Mutations in a minibinder against a DJ-1 family protein

The starting design was a 64-residue minibinder that laid two helices against the loops and helices of a DJ-1 family protein.

Target sequence: MAKVYEFLANGFEDIEALAPVDILRRGGVEIQTVSVSGSEYVMSAHGVTLKADVKFEEVKDFEQADLLLLPGGMPGASHLSEHEGLCRLLTAHHAQGKRIGAICAAPFVLGRLGILKGKRATCYPGFEKFLDGATYTQELCTVDGNITTGKGPAAAFIYSFRLLEQLVSREKSEEVKSGMLIPDVIAAHQV

Starting design: RKLTEAELAQFAFRFAFALEFYAYEIEKAAKNGDEEGVRELLESFLEWFEELLEEFLRRAEESQ

A model of the two together, with the target as the first chain:
Amino acid sequence: MAKVYEFLANGFEDIEALAPVDILRRGGVEIQTVSVSGSEYVMSAHGVTLKADVKFEEVKDFEQADLLLLPGGMPGASHLSEHEGLCRLLTAHHAQGKRIGAICAAPFVLGRLGILKGKRATCYPGFEKFLDGATYTQELCTVDGNITTGKGPAAAFIYSFRLLEQLVSREKSEEVKSGMLIPDVIAAHQV
Amino acid sequence: RKLTEAELAQFAFRFAFALEFYAYEIEKAAKNGDEEGVRELLESFLEWFEELLEEFLRRAEESQ
Repeated sequence: MAKVYEFLANGFEDIEALAPVDILRRGGVEIQTVSVSGSEYVMSAHGVTLKADVKFEEVKDFEQADLLLLPGGMPGASHLSEHEGLCRLLTAHHAQGKRIGAICAAPFVLGRLGILKGKRATCYPGFEKFLDGATYTQELCTVDGNITTGKGPAAAFIYSFRLLEQLVSREKSEEVKSGMLIPDVIAAHQV
Repeated sequence: RKLTEAELAQFAFRFAFALEFYAYEIEKAAKNGDEEGVRELLESFLEWFEELLEEFLRRAEESQ
């Protein structure tokens, strides 16, 4: 069973944080939300308070994770970049070829750490100057090796399904899409 | 031809969100006494803003 940690800082983007939690759990993936704020409670960029599953300092097994996730949002993404323990974890995780996902503003964190050098990546428009050494694809979601990046909140669903494909299977990802009525949404052309 | 209301809103939102990031990072660098960091962020912001403006003007021309 794949294991995922998603890191929440005050100012996180609501959709980008919760869509992966919802979709990956539907797919049978073990995902825990990890507060980097020092409190178990984390406030979103839109004033929603969440109780994270665990605080960063309480986790003993980060090295066993298959995927580390960074939601965007401001100041959430900047707060993630300021967390020294998280930055060390991301660097070590990438050095082992293990999967990392980042969406919207959050890919800048990976850029600052040198993780995106030579990679193809996407991000929210306006953050592309901080993808240090990457090719900015402008796609809704870009997968390049162990790194998956997403463009922004509307892309959070696509991003989450691409992560589920990598962790479990394309078959599981399509099953979850069907159960969430994604085909109906696409067929309706109403958004 | 003019840019649509939706296109104008998209440019405004992109500007506002990026500006929030730059403002945050510049203030942080200034509080840390990082003069070089402040300068680099200001230069990056100017370059990015110029690119945004060029895109805006180009799309306005294509809309004619």

The binder's first helix set Phe17 and Phe21 against a largely nonpolar patch around target Met74 and Phe127, while its Tyr24, Glu25 and Lys28 met a polar region around target Glu82. The second helix lay beside target Lys129 and Phe130. All structures and binding changes described here were computed, not measured. Residues numbered up to 64 below are the binder's, and higher numbers are the target's. Each round began from the parent sequence, the best design up to that point.

Round 1. Glu25Tyr replaced a glutamate that hydrogen-bonded to target Ser78 and formed a salt bridge with Arg112. The predicted verdict was an impaired binder. The variant could not be placed reliably, perhaps because a bulky, neutral ring could not reproduce the charge pairing.

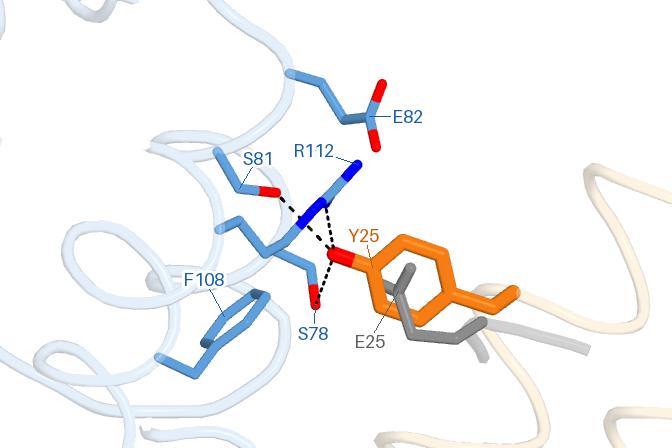
Glu25Tyr, with the old side chain gray, the new one orange, and target residues including Ser78 and Arg112 blue. Only one of the repeated predictions is pictured each time, with dashes for its possible hydrogen bonds; the text follows the consensus of the predictions, so the two can differ.

Round 2. Phe13His/Arg14Ile changed first-helix residues resting on target Tyr124 and Pro125, respectively. The variant was predicted to bind more tightly than the parent sequence, and succeeded it. His13 hydrogen-bonded to Tyr124, Ile14 touched both target rings, and binder Trp48 gained contact with Lys129. Either mutation could have supplied the benefit.

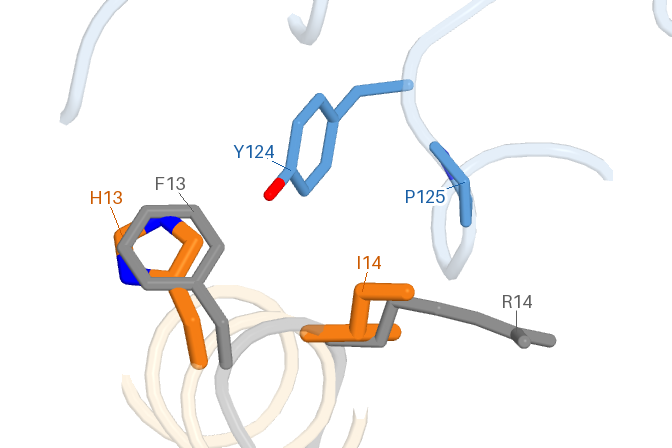
Phe13His/Arg14Ile beside target Tyr124 and Pro125.

Round 3. Ile14Arg/Glu61Arg/Ser63Ala altered the isoleucine on target Tyr124 and Pro125, plus two second-helix residues without lasting target contacts. The variant was modelled as a weaker binder than the parent sequence. Arg14 touched only Pro125 and the other two stayed clear, making lost packing against Tyr124 the likeliest cause.

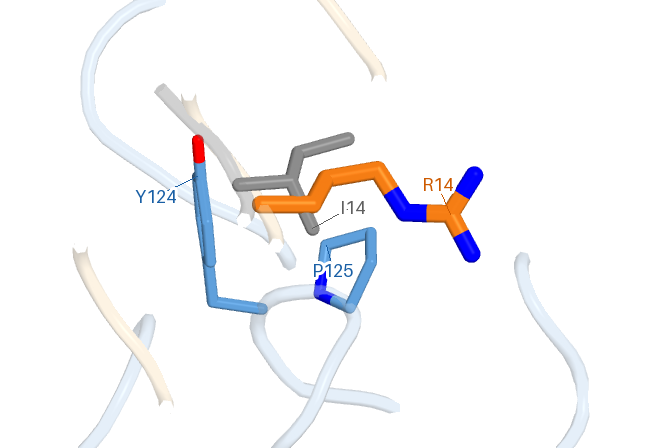
Ile14Arg beside target Tyr124 and Pro125.

Round 4. Phe17Tyr/Glu25Thr changed the ring nestled among target Gly73, Met74, Cys104, Ala105, Tyr124 and Phe127, along with the partner of Arg112. The pair seemed to hurt predicted binding severely. No dependable arrangement emerged. Burying a hydroxyl, losing the salt bridge, or both may have been responsible.

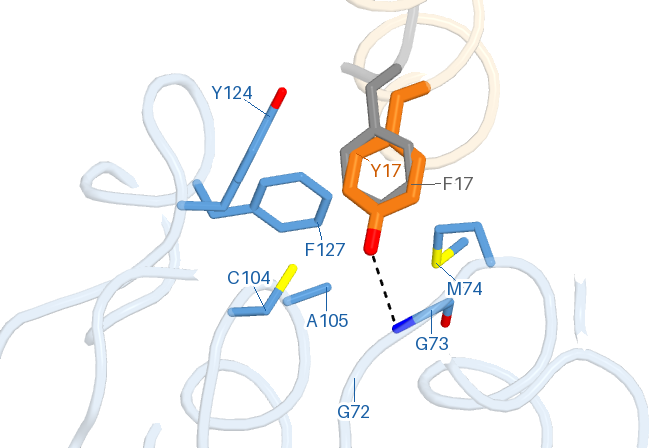
Phe17Tyr among target Met74, Cys104, Ala105, Tyr124 and Phe127.

Round 5. Ile14Arg/Glu20Arg replaced the isoleucine on target Tyr124 and Pro125 and a glutamate lying against Met74. The computed verdict was a greatly impaired binder. Its placement was uncertain, so contacts could not show what either arginine had cost.

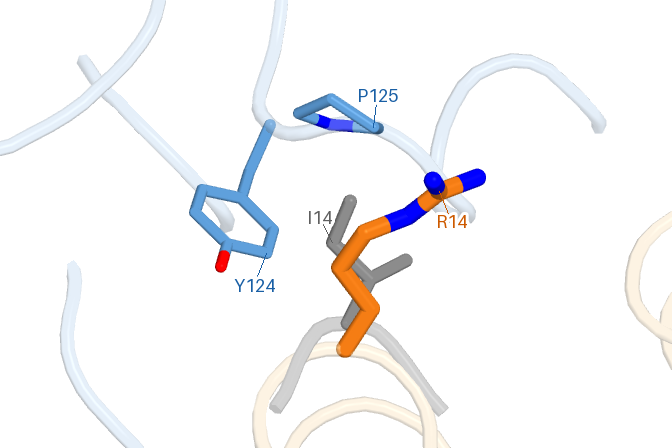
Ile14Arg with target Tyr124 and Pro125.

Round 6. Glu20Pro/Tyr22Leu/Tyr24Trp changed three first-helix residues. Glu20 had touched target Met74, Tyr22 had touched Phe130, and Tyr24 had lain across Met74, Pro75 and Ser78 while hydrogen-bonding to His79 and Glu82. The variant was expected to bind far less tightly than the parent sequence. It had no reliable pose. Proline may have distorted the helix, and tryptophan lacked tyrosine's hydroxyl.

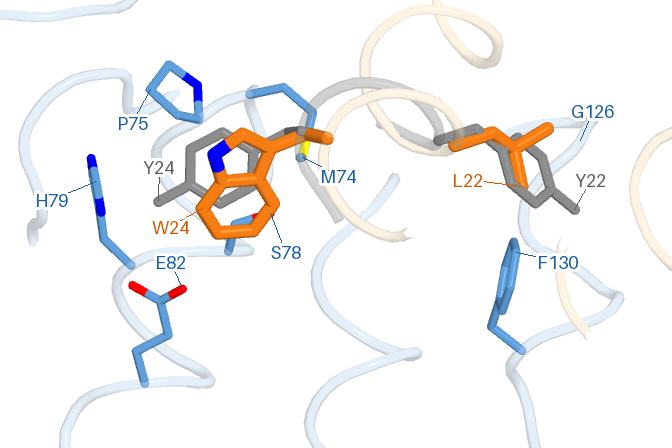
Tyr22Leu/Tyr24Trp with target Met74, His79, Glu82 and Phe130.

Round 7. Phe17Leu exchanged the ring in the pocket around target Cys104 for a branched side chain. The variant was a weaker predicted binder than the parent sequence. Leu17 kept Met74, Tyr124 and Phe127 but missed Gly73, Cys104 and Ala105, suggesting that this pocket required reach and shape as well as hydrophobicity.

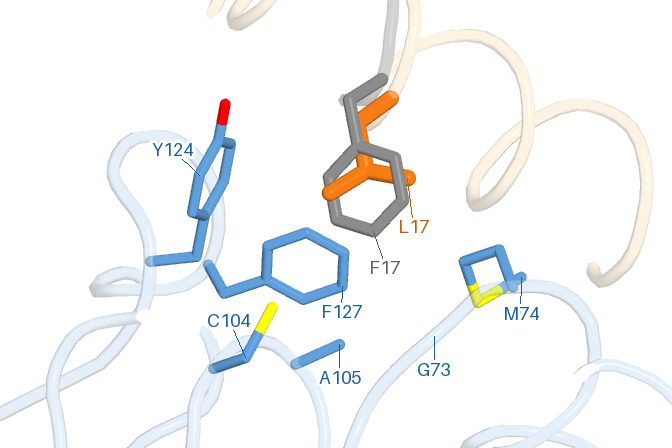
Phe17Leu among target Gly73, Met74, Cys104, Ala105, Tyr124 and Phe127.

Round 8. Tyr22Thr/Tyr24Glu replaced the tyrosine on target Phe130 and the one bonded to His79 and Glu82. Modelled binding appeared to suffer greatly. The complex was poorly defined, plausibly because two rings were gone and a negative charge had been introduced near Glu82.

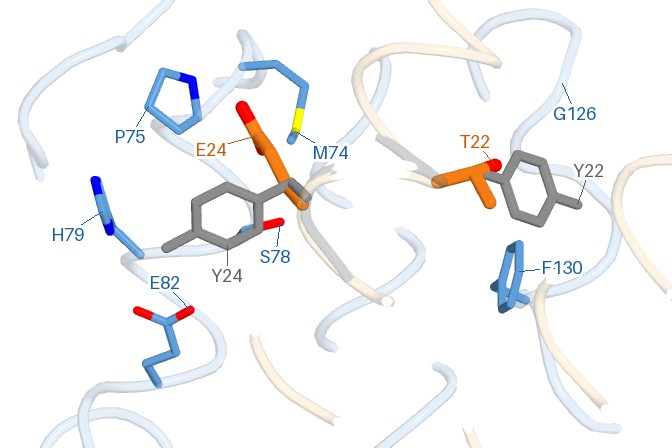
Tyr22Thr/Tyr24Glu laid onto the parent's pose, with target His79, Glu82 and Phe130.

Round 9. Ile14Phe/Ala18Glu/Glu47Asp altered the contact with target Tyr124 and Pro125, an alanine grazing Gly126, and a salt-bridge partner of Lys129. The prediction was a severely impaired binder. Phe14 lost Pro125, Glu18 pressed against Gly126 and Phe127, and Asp47 kept the bridge. Binder Tyr24 also lost Met74, and Trp48 lost Gly126, suggesting that the larger residues had shifted the fit.

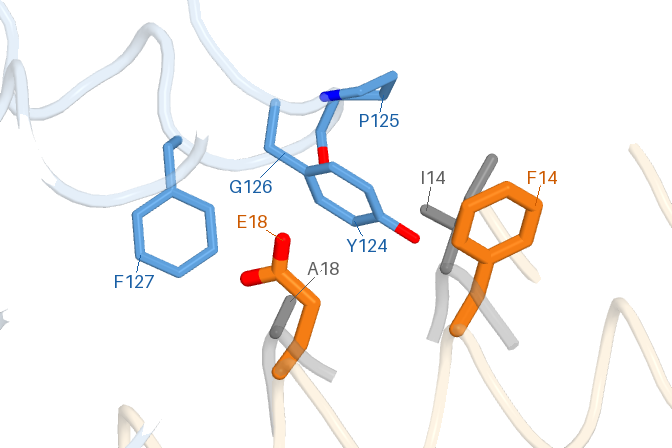
Ile14Phe/Ala18Glu along target Tyr124 to Phe127.

Round 10. Tyr22Phe removed the hydroxyl from a ring resting on target Phe130. The variant was computed to bind less tightly than the parent sequence. Phe22 still met Phe130, although binder Trp48 lost Lys129. The contacts did not explain the hydroxyl's role.

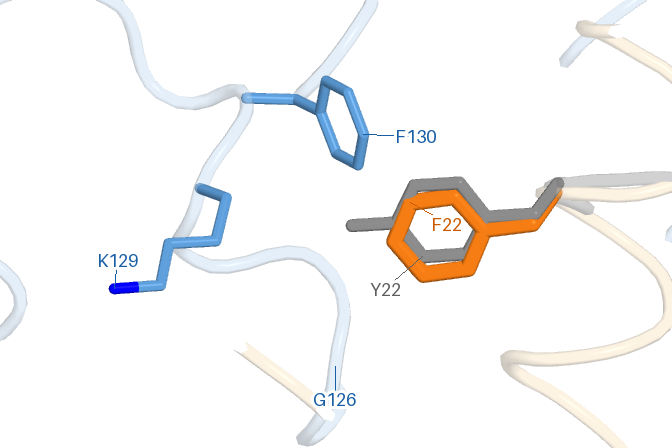
Tyr22Phe near target Gly126, Lys129 and Phe130.

Round 11. Lys28His/Ser44Ile/Trp48Ser changed a lysine salt-bridged to target Glu82, a serine skimming Phe130, and the tryptophan against Gly126 and Lys129. The modelled variant was a weaker binder than the parent sequence. Ile44 met Lys129 and Phe130, but His28 and Ser48 scarcely reached the target, and His13 lost its hydrogen bond. The losses apparently outweighed the added packing.

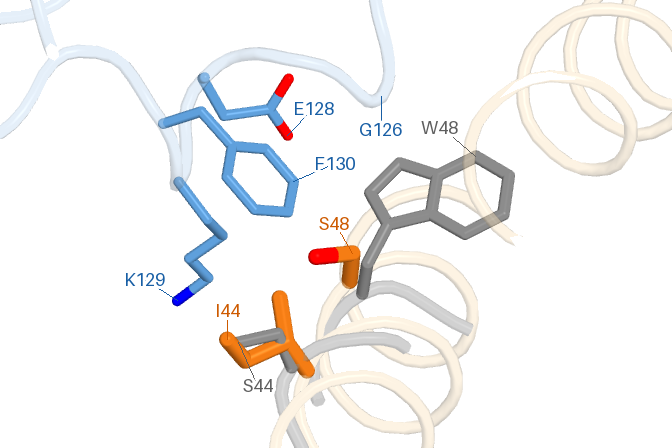
Ser44Ile/Trp48Ser near target Gly126, Lys129 and Phe130.

Round 12. Ile14Arg/Trp48Phe replaced the isoleucine on target Tyr124 and Pro125 and the tryptophan on Gly126 and Lys129. The pair seemed to hurt predicted binding. Arg14 retained both partners, but Phe48 kept only Gly126, and binder Leu41 left Phe130. Looser second-helix packing may have contributed, though neither mutation could be singled out.

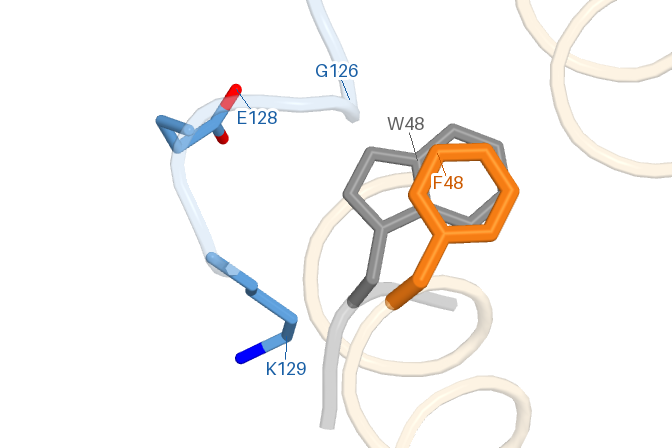
Trp48Phe near target Gly126, Glu128 and Lys129.

Round 13. Glu25Gln/Glu51Gln neutralized glutamates that paired with target Arg112 and Lys129 but also sat near the like charges of Glu82 and Glu128. The modelled verdict was an impaired binder. Gln25 lay against Phe130, Gln51 disengaged, and contacts from binder Glu20 to Met74 and from Tyr24 to Pro75 and His79 were reduced. The salt bridges were probably worth more than the repulsion relieved.

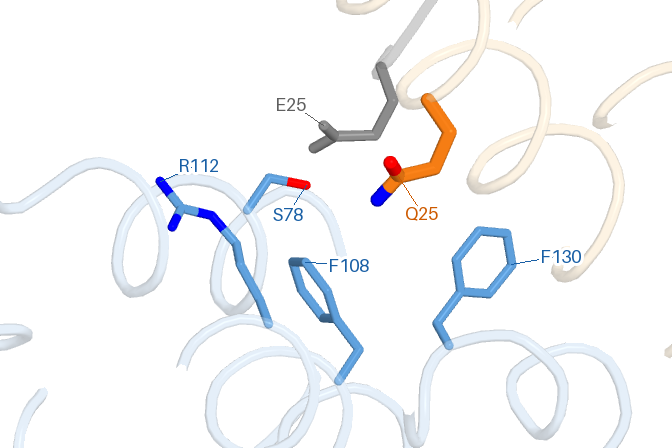
Glu25Gln with target Ser78, Phe108, Arg112 and Phe130.

Round 14. Ala18Asn enlarged a first-helix residue that only brushed target Gly126. The variant was predicted to bind more tightly and became the parent sequence. Asn18 hydrogen-bonded to the Pro125 backbone and fitted against Gly126 and Phe127. Its short amide probably suited this loop by donating a hydrogen bond, which neither alanine's side chain nor a charged glutamate could do.

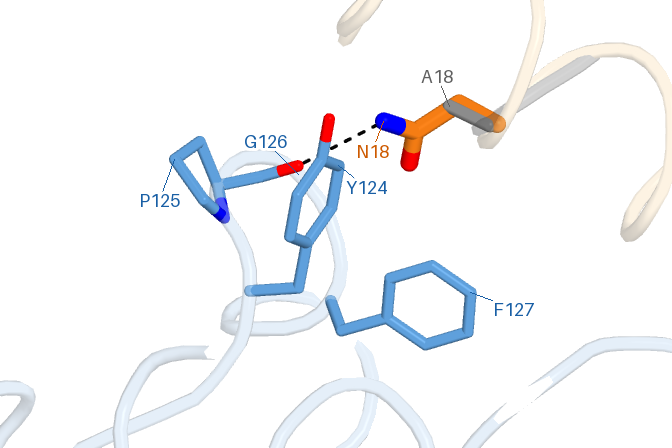
Ala18Asn along target Tyr124 to Phe127.

Round 15. Arg39Ala shortened a second-helix residue with no persistent target contact. In computed binding, the variant was essentially no different from the parent sequence, which was retained. Ala39 also stayed clear of the target, consistent with a position outside the interface.

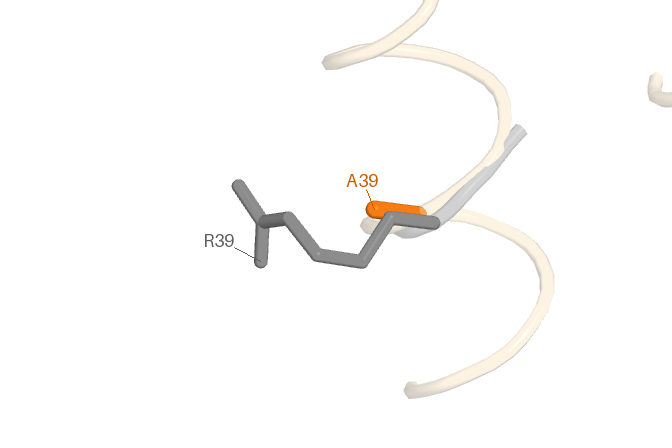
Arg39Ala, with no target residue near enough to draw.

Round 16. Leu8Arg/Glu20Gln/Ser44Leu changed a leucine outside the interface, the glutamate on target Met74, and the serine grazing Phe130. The combination seemed to help predicted binding and was carried forward. Gln20 added a hydrogen bond to the Met74 backbone and Leu44 settled against Phe130, while Arg8 stayed clear and binder Glu47 packed less against Lys129. The new bond and nonpolar contact were both plausible contributors, but neither was tested alone.

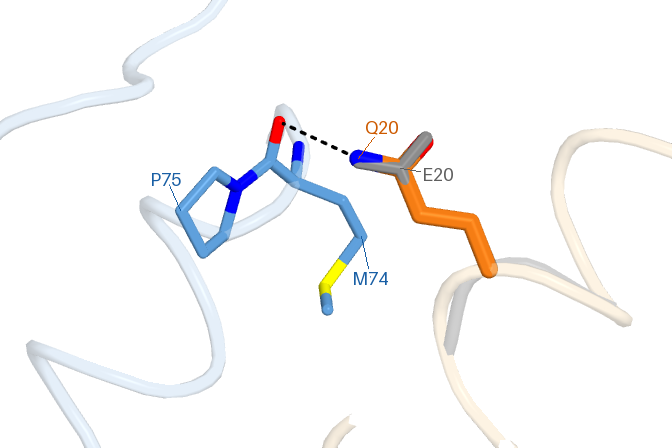
Glu20Gln beside target Met74 and Pro75.

Round 17. Glu25Leu put a nonpolar side chain in place of the glutamate bonded to target Ser78 and Arg112. The predicted verdict was an impaired binder. Leu25 met Phe130 instead, and binder Tyr24 lost Met74, Pro75 and its hydrogen bond to His79. As with glutamine, this suggested that Glu25 helped hold its neighbour in place.

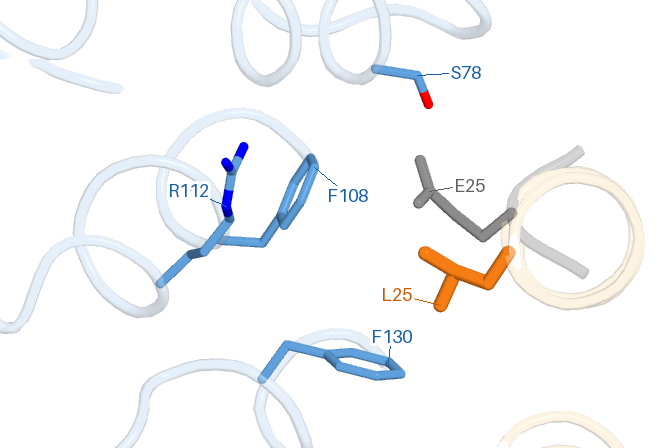
Glu25Leu with target Ser78, Phe108, Arg112 and Phe130.

Round 18. Trp48Phe reduced the size of a second-helix ring that by then rested on target Gly126 alone. The variant was expected to bind about as tightly as the parent sequence, which was kept. Phe48 touched Gly126 and Lys129, so the smaller ring apparently sufficed here. This cast suspicion on Arg14 in round 12, although the parents differed.

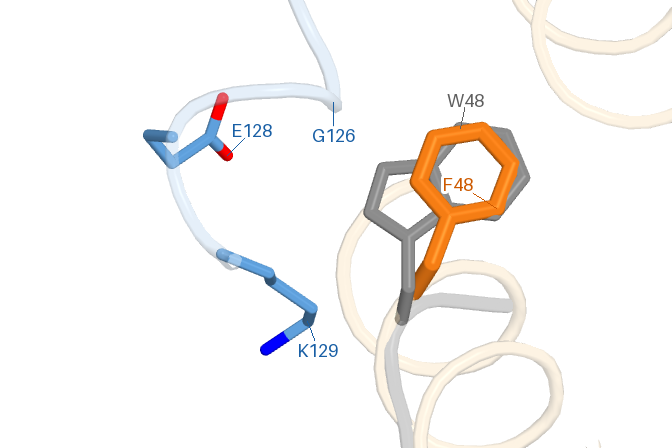
Trp48Phe beside target Gly126, Glu128 and Lys129.

The best design came from round 16 and carried Leu8Arg/Phe13His/Arg14Ile/Ala18Asn/Glu20Gln/Ser44Leu. It was predicted to bind far better than the starting design, through a confidently modelled interface.

Final design: RKLTEAERAQFAHIFAFNLQFYAYEIEKAAKNGDEEGVRELLELFLEWFEELLEEFLRRAEESQ

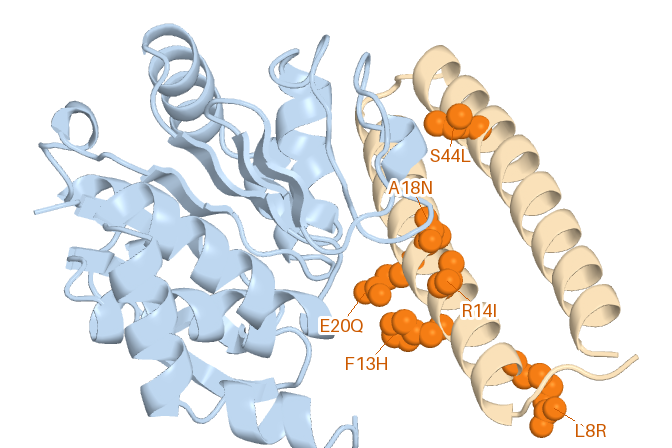
The final complex, with the target pale blue, the binder pale orange, and side chains differing from the start as orange spheres.

Overall, the predictions favored a closely fitted aromatic core on the binder's first helix: Phe17 in the pocket by target Cys104, Tyr22 on Phe130, and Tyr24 reaching His79 and Glu82. Phe21 shared that core but was never varied. They also favored keeping the salt bridges, most clearly Glu25 to target Arg112, with less direct evidence for Lys28 and Glu51.

The predicted gains came around this core. Asn18, bonding to the target backbone, helped on its own, whereas the hydrogen-bonding His13 and Gln20 and the nonpolar Ile14 and Leu44 were favored only as parts of combinations. Position 48 accepted tryptophan or phenylalanine. The predictions disfavored leucine at 17, phenylalanine at 22 and every uncharged replacement tried at 25. Combined mutations also argued, less conclusively, against arginine at 14, tyrosine at 17, arginine or proline at 20, and replacing Tyr24.